Designing a minibinder against an iron-sulfur cluster assembly accessory protein

The target is an iron-sulfur cluster assembly accessory protein from Cyanobacterium, or possibly one domain of it.

Target sequence: MINLTQSAIAEIIRLKKSNSLSQSFLRIRINQGGCADLLYHLGFDEQISEGDRTFNHHEEIAIVVDEQSYNYVQDLVIDYAEDLMGGSFQYQNPQAENHCNCGISFSLASN

Starting binder sequence: SEYREFLRELAPDLREFYRRQGYGEINAGNLARSFRRQNEREIAERVRGATREEREELRREMVERAAQ

Predicted starting complex, target first:
Amino acid sequence: MINLTQSAIAEIIRLKKSNSLSQSFLRIRINQGGCADLLYHLGFDEQISEGDRTFNHHEEIAIVVDEQSYNYVQDLVIDYAEDLMGGSFQYQNPQAENHCNCGISFSLASN
Amino acid sequence: SEYREFLRELAPDLREFYRRQGYGEINAGNLARSFRRQNEREIAERVRGATREEREELRREMVERAAQ
Repeated sequence: MINLTQSAIAEIIRLKKSNSLSQSFLRIRINQGGCADLLYHLGFDEQISEGDRTFNHHEEIAIVVDEQSYNYVQDLVIDYAEDLMGGSFQYQNPQAENHCNCGISFSLASN
Repeated sequence: SEYREFLRELAPDLREFYRRQGYGEINAGNLARSFRRQNEREIAERVRGATREEREELRREMVERAAQ
């Protein structure tokens, strides 16, 4: 199950308001790339495709992830923290062996 | 502080740069944070006592560095 911390929920709602995206879903996607092979991509999407998994952990936030991406993030926790550059989302992924210092890339355990 | 004010000026430029590279709004923020961490000492040293012109030049230099 994918989870959001309270801090992440608050920031996602703020972003949706600021960008007039009240009807959008939080799309989570895993792409190839980055310094550690796999990239987290969080965005807002108005479409749901067949095979997508949906999660409604908060009444204002629906999470959508394609089935292939879900295999990498089944127990992902998304947090949010602020620093001097503003805020950033943080990924806590039990399936990841390593996270790159960039904060958006991870690797899986090899055989 | 001078450092905090500089970062407030730099952050929008870095976030926009990364967003235009296709990372999206959320990942652009993470990358801007990482860039700052990698250059933290240099930025702090060069901002101290800098004139407005020197801060503007530093900001442009940092964005150019992120592009490389």

Nothing here has been measured: every structure and every effect on binding is a model's prediction.

The first mutant carries N27W, and in silico its affinity is on par with that of the starting design, our baseline. Asn27, in the binder's second helix, hydrogen-bonds to target Tyr91 and the backbone of Tyr40, and touches Ile104. Tryptophan gives up both bonds and lies against His41 and Ile104, while binder Asn30 trades its bond to the Phe89 backbone for one to Tyr91. Gains and losses seem to cancel, and Asn27 stays.

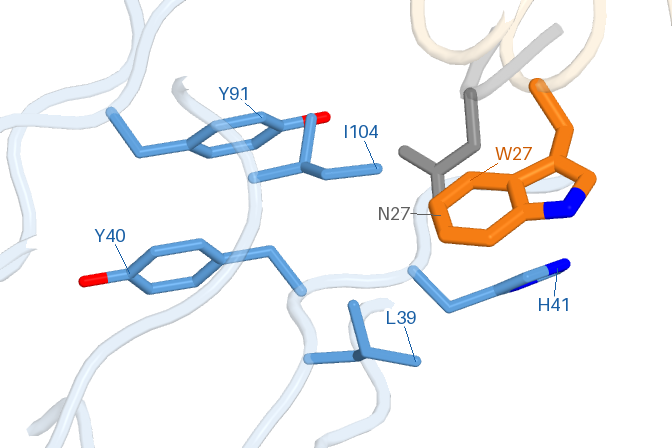
Binder mutation N27W near target Tyr40, His41, Tyr91 and Ile104, with the old side chain gray, the new one orange and target residues blue. Dashes in these pictures mark polar contacts in a single prediction; the text counts only contacts that most of the models share.

Set against the baseline, the S34R mutant is predicted to bind less well. Ser34, further along the second helix, rests against Cys102 in a target loop. With arginine the model finds no reliable placement for the binder, so there are no new contacts to read. A long, positively charged side chain may suit this loop poorly.

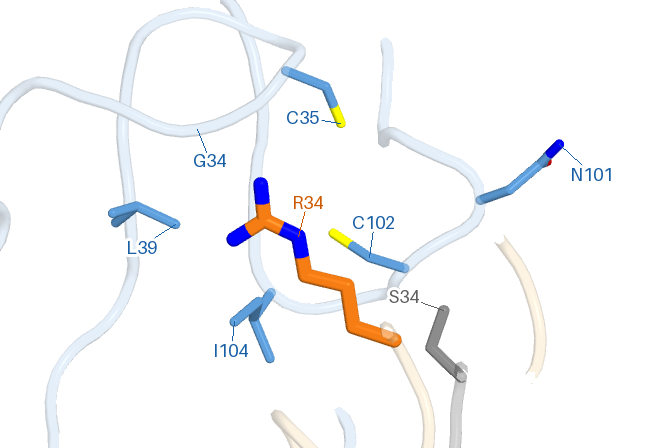
S34R beside target Cys35, Asn101, Cys102 and Ile104.

Judged against the baseline, I26S confers much stronger predicted binding. Ile26, near the start of the second helix, makes hydrophobic contact with target Leu15, Leu42 and Phe89. Serine keeps only Phe89 but adds a hydrogen bond to its backbone, and binder Asn30 gains bonds to target Ser88 and Gln90. A small polar residue probably lets the helix settle against this strand, where backbone groups are available for bonding. I26S joins the baseline.

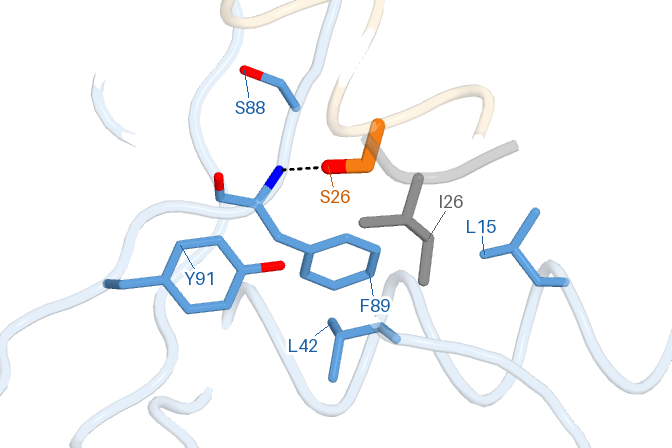
I26S among target Leu15, Leu42, Ser88 and Phe89.

The computed effect of R15E+L31I on binding is strongly unfavorable. Arg15, in the binder's first helix, hydrogen-bonds to the backbone of target Met85 and Gly87, while Leu31, in the second, touches Ile104. The mutant cannot be placed with confidence. Glutamate cannot donate hydrogen bonds as arginine does, and isoleucine branches closer to the helix backbone than leucine, so either could be responsible.

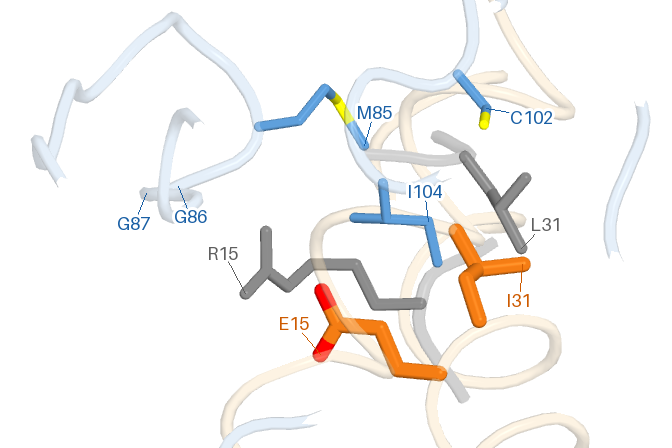
R15E+L31I with target Met85, Gly86, Gly87 and Ile104.

When A11P+L31F is introduced into the baseline, modelled binding is greatly weakened. Ala11 in the first helix touches target Met85, and Leu31 touches Ile104, but the mutant's binding mode is uncertain. Proline tends to break a helix, and phenylalanine may crowd Ile104. Because Leu31 again changes with a partner, its own importance remains unknown.

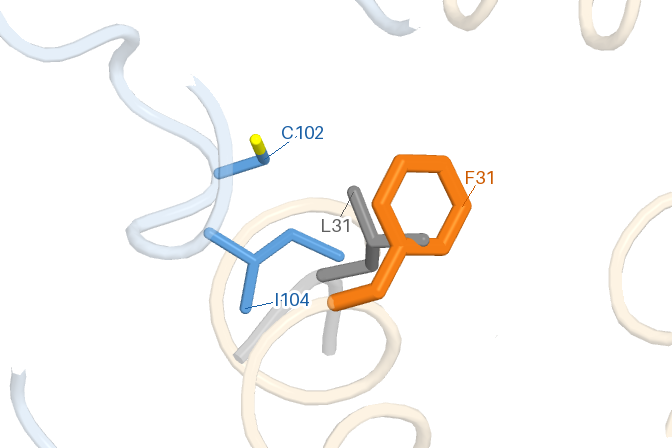
L31F next to target Cys102 and Ile104.

With G29F, computed affinity falls far below the baseline. Gly29, in the second helix, only grazes target Ser88, and the phenylalanine mutant has no dependable docked structure. A large, rigid ring may not fit where the helix passes the target strand.

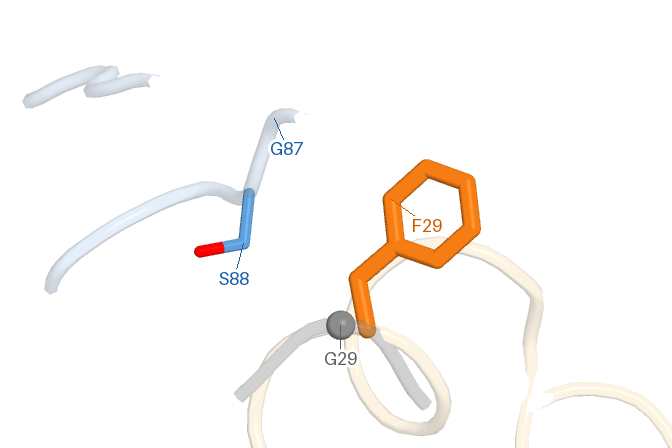
G29F facing target Gly87 and Ser88.

The L7I mutant is indistinguishable from the baseline in predicted binding. Leu7, in the first helix, lies against target Leu84 and Met85, whereas isoleucine reaches only Leu84. This greasy loop apparently accepts either hydrophobic shape. With nothing gained, Leu7 is retained.

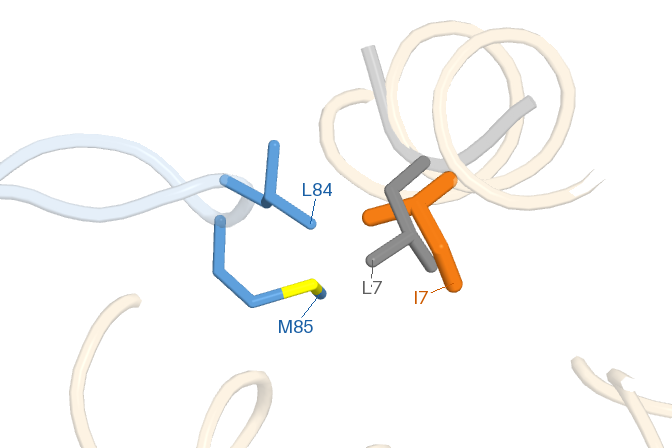
L7I against target Leu84 and Met85.

Relative to the baseline, N30W+R36M confers much poorer predicted binding. Both positions are in the second helix. Asn30 hydrogen-bonds to target Ser88, Gln90 and the Phe89 backbone and touches Ile104, while Arg36 forms a salt bridge with Asp83 and leans on Met85. The model cannot settle on a complex for the mutant. Tryptophan cannot reproduce the amide's network and methionine has no charge for a salt bridge, but their costs cannot be separated.

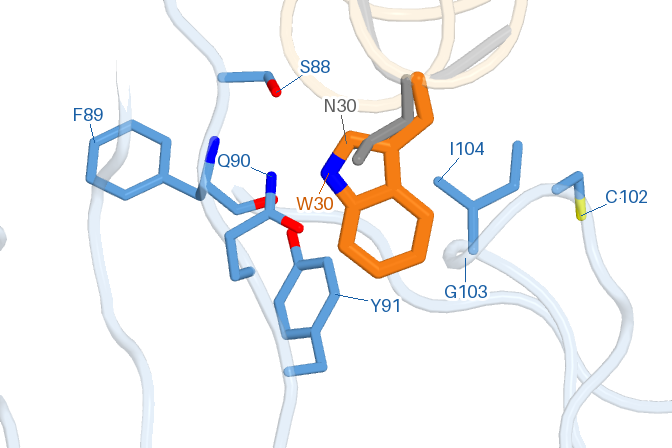
N30W, laid onto the earlier design's pose, with target Ser88, Phe89, Gln90 and Ile104.

The predicted effect of N30D is strongly unfavorable, again with no trustworthy placement. Aspartate is nearly the shape of asparagine, but it is negatively charged and lacks the amide's hydrogen-bond donor. The likely lesson is that the network with target Ser88, Phe89 and Gln90 needs a neutral group that can both donate and accept.

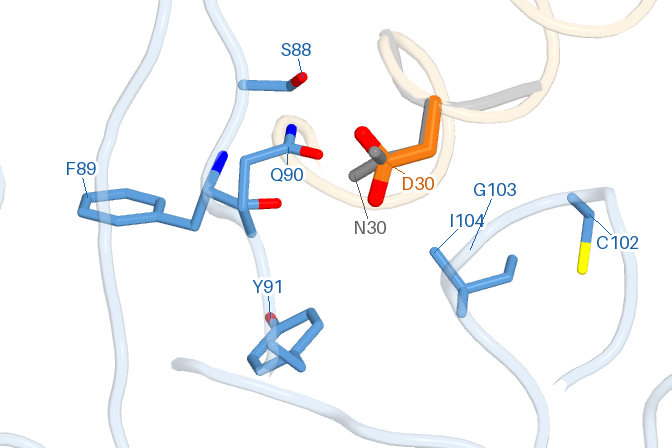
N30D, laid onto the earlier design's pose, with target Ser88, Phe89, Gln90 and Ile104.

Introducing S26W weakens predicted binding. Tryptophan reaches a broad, mostly hydrophobic patch of the target: Ile12, Leu15, Leu26, Leu42, Gly43, Phe44 and Phe89. However, the serine's bond to the Phe89 backbone disappears, as do the bonds from binder Asn30 to Ser88 and Gln90. The extra packing does not seem to repay the lost polar contacts, so Ser26 stays.

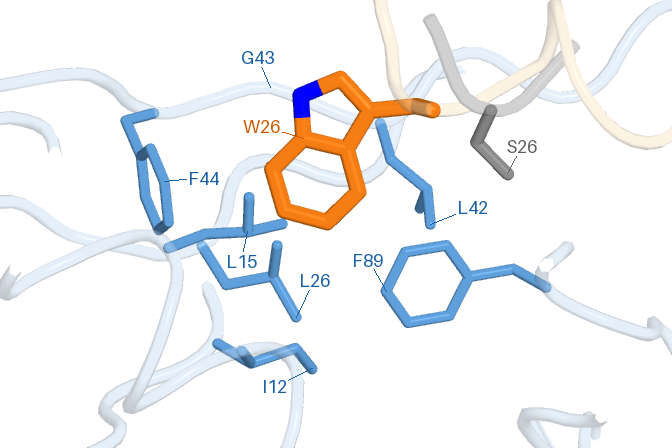
S26W among target Ile12, Leu15, Leu26, Leu42, Phe44 and Phe89.

In silico, the affinity of L7Q+R15M drops sharply from the baseline, and its position on the target is unresolved. Glutamine puts a polar group where Leu7 meets target Leu84 and Met85, and methionine cannot make Arg15's bonds to the Met85 and Gly87 backbone. Together they may loosen the first helix's hold, though neither is tested alone.

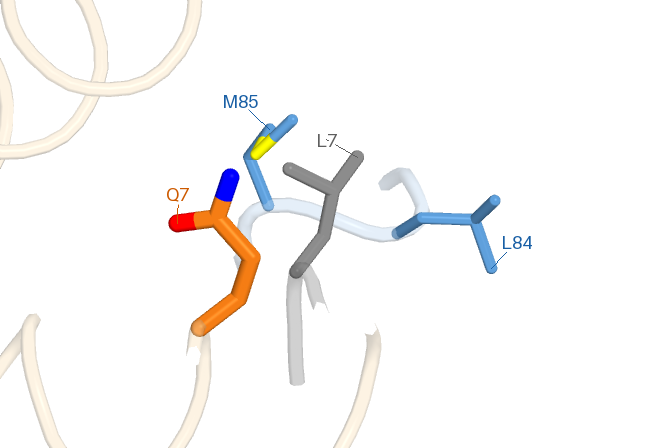
L7Q beside target Leu84 and Met85.

Compared with the baseline, E25D+S34Y is predicted to bind better. Position 25, at the start of the second helix, has no persistent target contact as either glutamate or aspartate. Ser34 only brushes target Asn101 and Cys102, whereas tyrosine rests against both. A flat ring covering this loop is a plausible explanation, and would suggest that arginine's problem here was not simply size, but no mutant separates the two mutations. Both are carried forward.

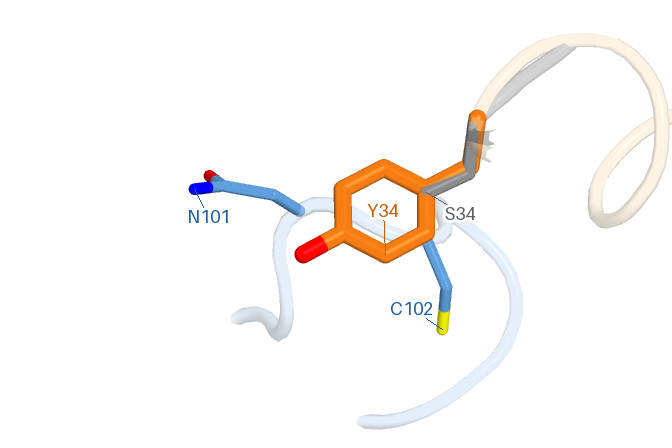
S34Y alongside target Asn101 and Cys102.

Judged against this new baseline, S26I confers much weaker computed binding. Restoring the original isoleucine removes the hydroxyl that bonds to the backbone of target Phe89, and no reliable complex emerges. Isoleucine and the larger tryptophan both trail serine, which points to the value of a small hydrogen-bonding group more than to a simple size trend.

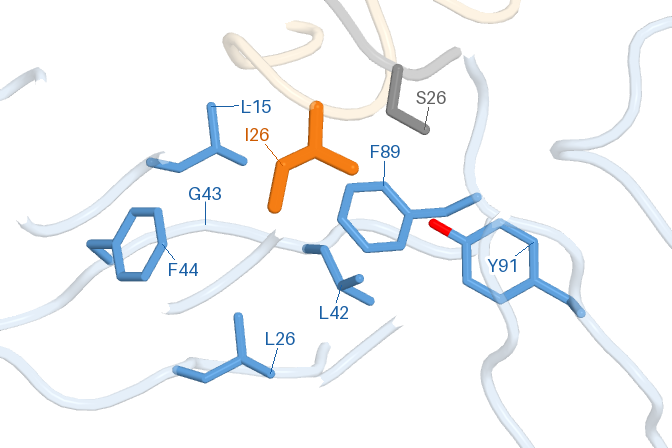
S26I near target Leu15, Leu42, Phe44 and Phe89.

G29I has essentially no effect on predicted binding. Where glycine skims target Ser88, isoleucine touches Leu15, and the binder shifts. Binder Asp25 gains contact with Leu15 and a hydrogen bond to Asn19, while Arg15 loses its bonds to the Met85 and Gly87 backbone and Ala11 leaves Met85. This looks like an even trade, and Gly29 stays.

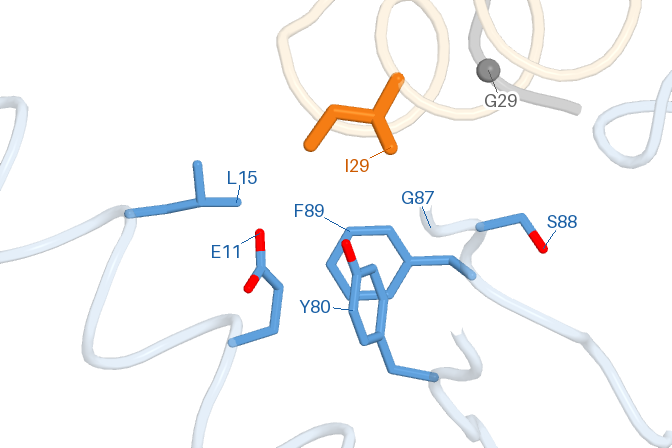
G29I with target Leu15, Gly87, Ser88 and Phe89.

When G24E is introduced, predicted binding improves. Gly24, in the loop before the binder's second helix, makes no lasting contact with the target. Glutamate reaches a target strand, lying against His41 and hydrogen-bonding to the backbone of Leu42, probably through its amide NH. It appears to add an anchor without displacing existing ones, and it enters the baseline.

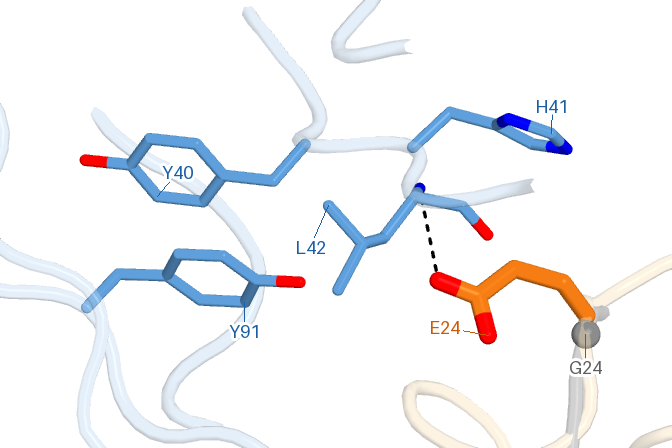
G24E near target Tyr40, His41 and Leu42.

With R33H, modelled affinity declines relative to the baseline. Arg33, in the second helix, lies against target Asp83 and forms a salt bridge with it. Histidine, shorter and mostly uncharged, manages only a hydrogen bond to that residue. The acidic side chain seems to prefer a full positive charge, so Arg33 is kept.

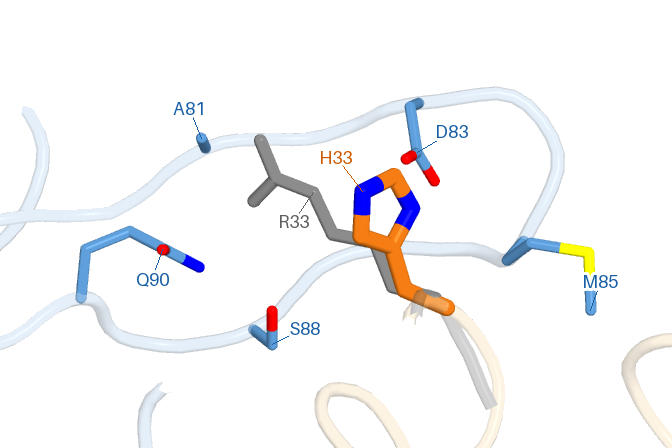
R33H facing target Asp83, with Met85, Ser88 and Gln90 nearby.

The R36L mutant is predicted to be far inferior to the baseline. By now Arg36 touches only target Met85, without its earlier salt bridge, and leucine keeps that contact. The changes lie elsewhere: binder Ser26 gains the bond to the Leu42 backbone that Glu24 loses, Ala11 leaves Met85, and Tyr23 leaves Ile104. Losing positive charge near Asp83 may matter, but the local contacts do not explain so large a drop.

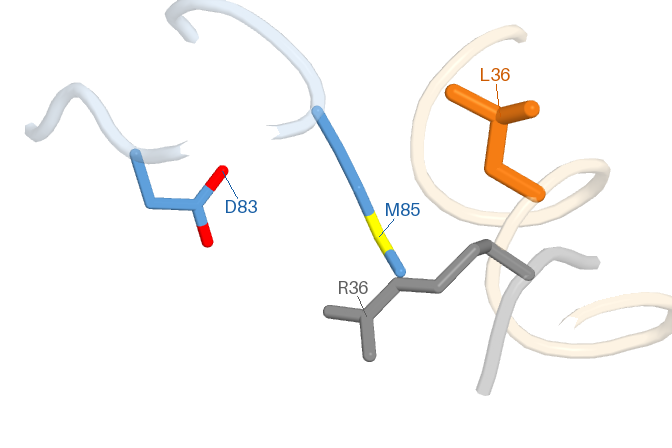
R36L beside target Asp83 and Met85.

Combined, R33H+R36L confers greatly diminished computed binding. His33 hydrogen-bonds to target Asp83 and touches Met85, Gly86 and Ser88, and Leu36 still meets Met85. Yet the salt bridge is gone, along with the bonds from binder Arg15 to the Gly87 backbone and from Ser26 to the Phe89 backbone. Each mutation is unfavorable alone, and the added packing does not rescue the pair.

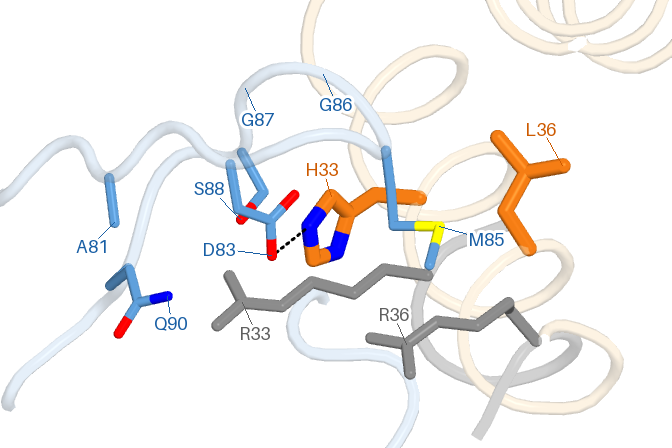
R33H+R36L with target Asp83, Met85, Gly86 and Ser88.

Tried on the baseline that now includes Glu24, G29I has no appreciable effect on predicted binding. This time isoleucine goes beyond glycine's faint contact with target Ser88 to lie along Gly86, Gly87 and Ser88, while binder Arg15 loses its bond to the Gly87 backbone. The position appears to tolerate isoleucine, unlike phenylalanine, but without profit, so glycine remains.

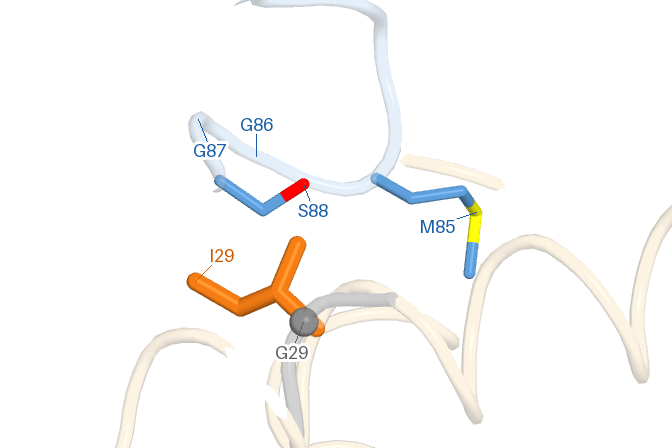
G29I along target Met85, Gly86, Gly87 and Ser88.

The best design overall carries G24E+E25D+I26S+S34Y. It is predicted to bind far better than the starting design, and its interface is modelled with confidence.

Final binder sequence: SEYREFLRELAPDLREFYRRQGYEDSNAGNLARYFRRQNEREIAERVRGATREEREELRREMVERAAQ

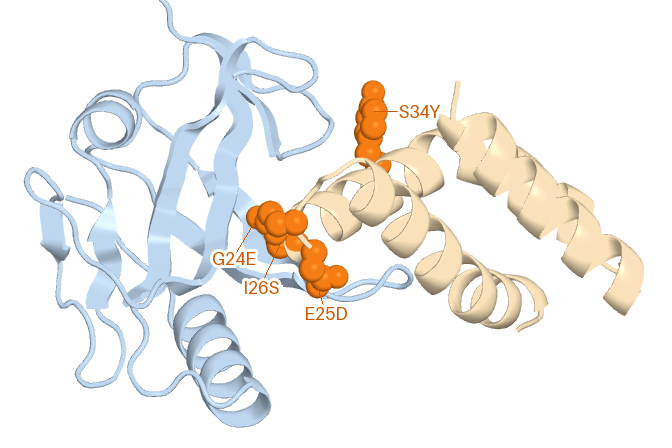
The whole final complex, with the target pale blue, the binder pale orange and the side chains that differ from the start as orange spheres.

The predictions favor a binder that hydrogen-bonds to this target's strands. At the center are a small hydroxyl at binder position 26, for the backbone of target Phe89, and a neutral amide at 30, for Ser88, Phe89 and Gln90. Glutamate at 24 extends the interface to target His41 and Leu42, next to the bond from binder Asn27 to Tyr40, although tryptophan at 27 does about as well. Arginine is favored at 33, opposite target Asp83, and at 36, beside Met85.

Around this center, the favored design meets target Leu84 and Met85 with leucine at 7, where isoleucine also serves, and alanine at 11, while Arg15 bonds to the nearby target backbone. Binder Tyr23 and Leu31 rest on Ile104, and Tyr34 covers Asn101 and Cys102. The evidence for 11, 15, 31 and 34 in these roles comes from paired mutations and is less certain, and Tyr23 is never varied. The predictions argue against isoleucine or tryptophan at 26, phenylalanine at 29, aspartate at 30, histidine at 33, arginine at 34 and leucine at 36. Added hydrophobic contact brings no predicted gain here when it costs hydrogen bonds to the target's strands.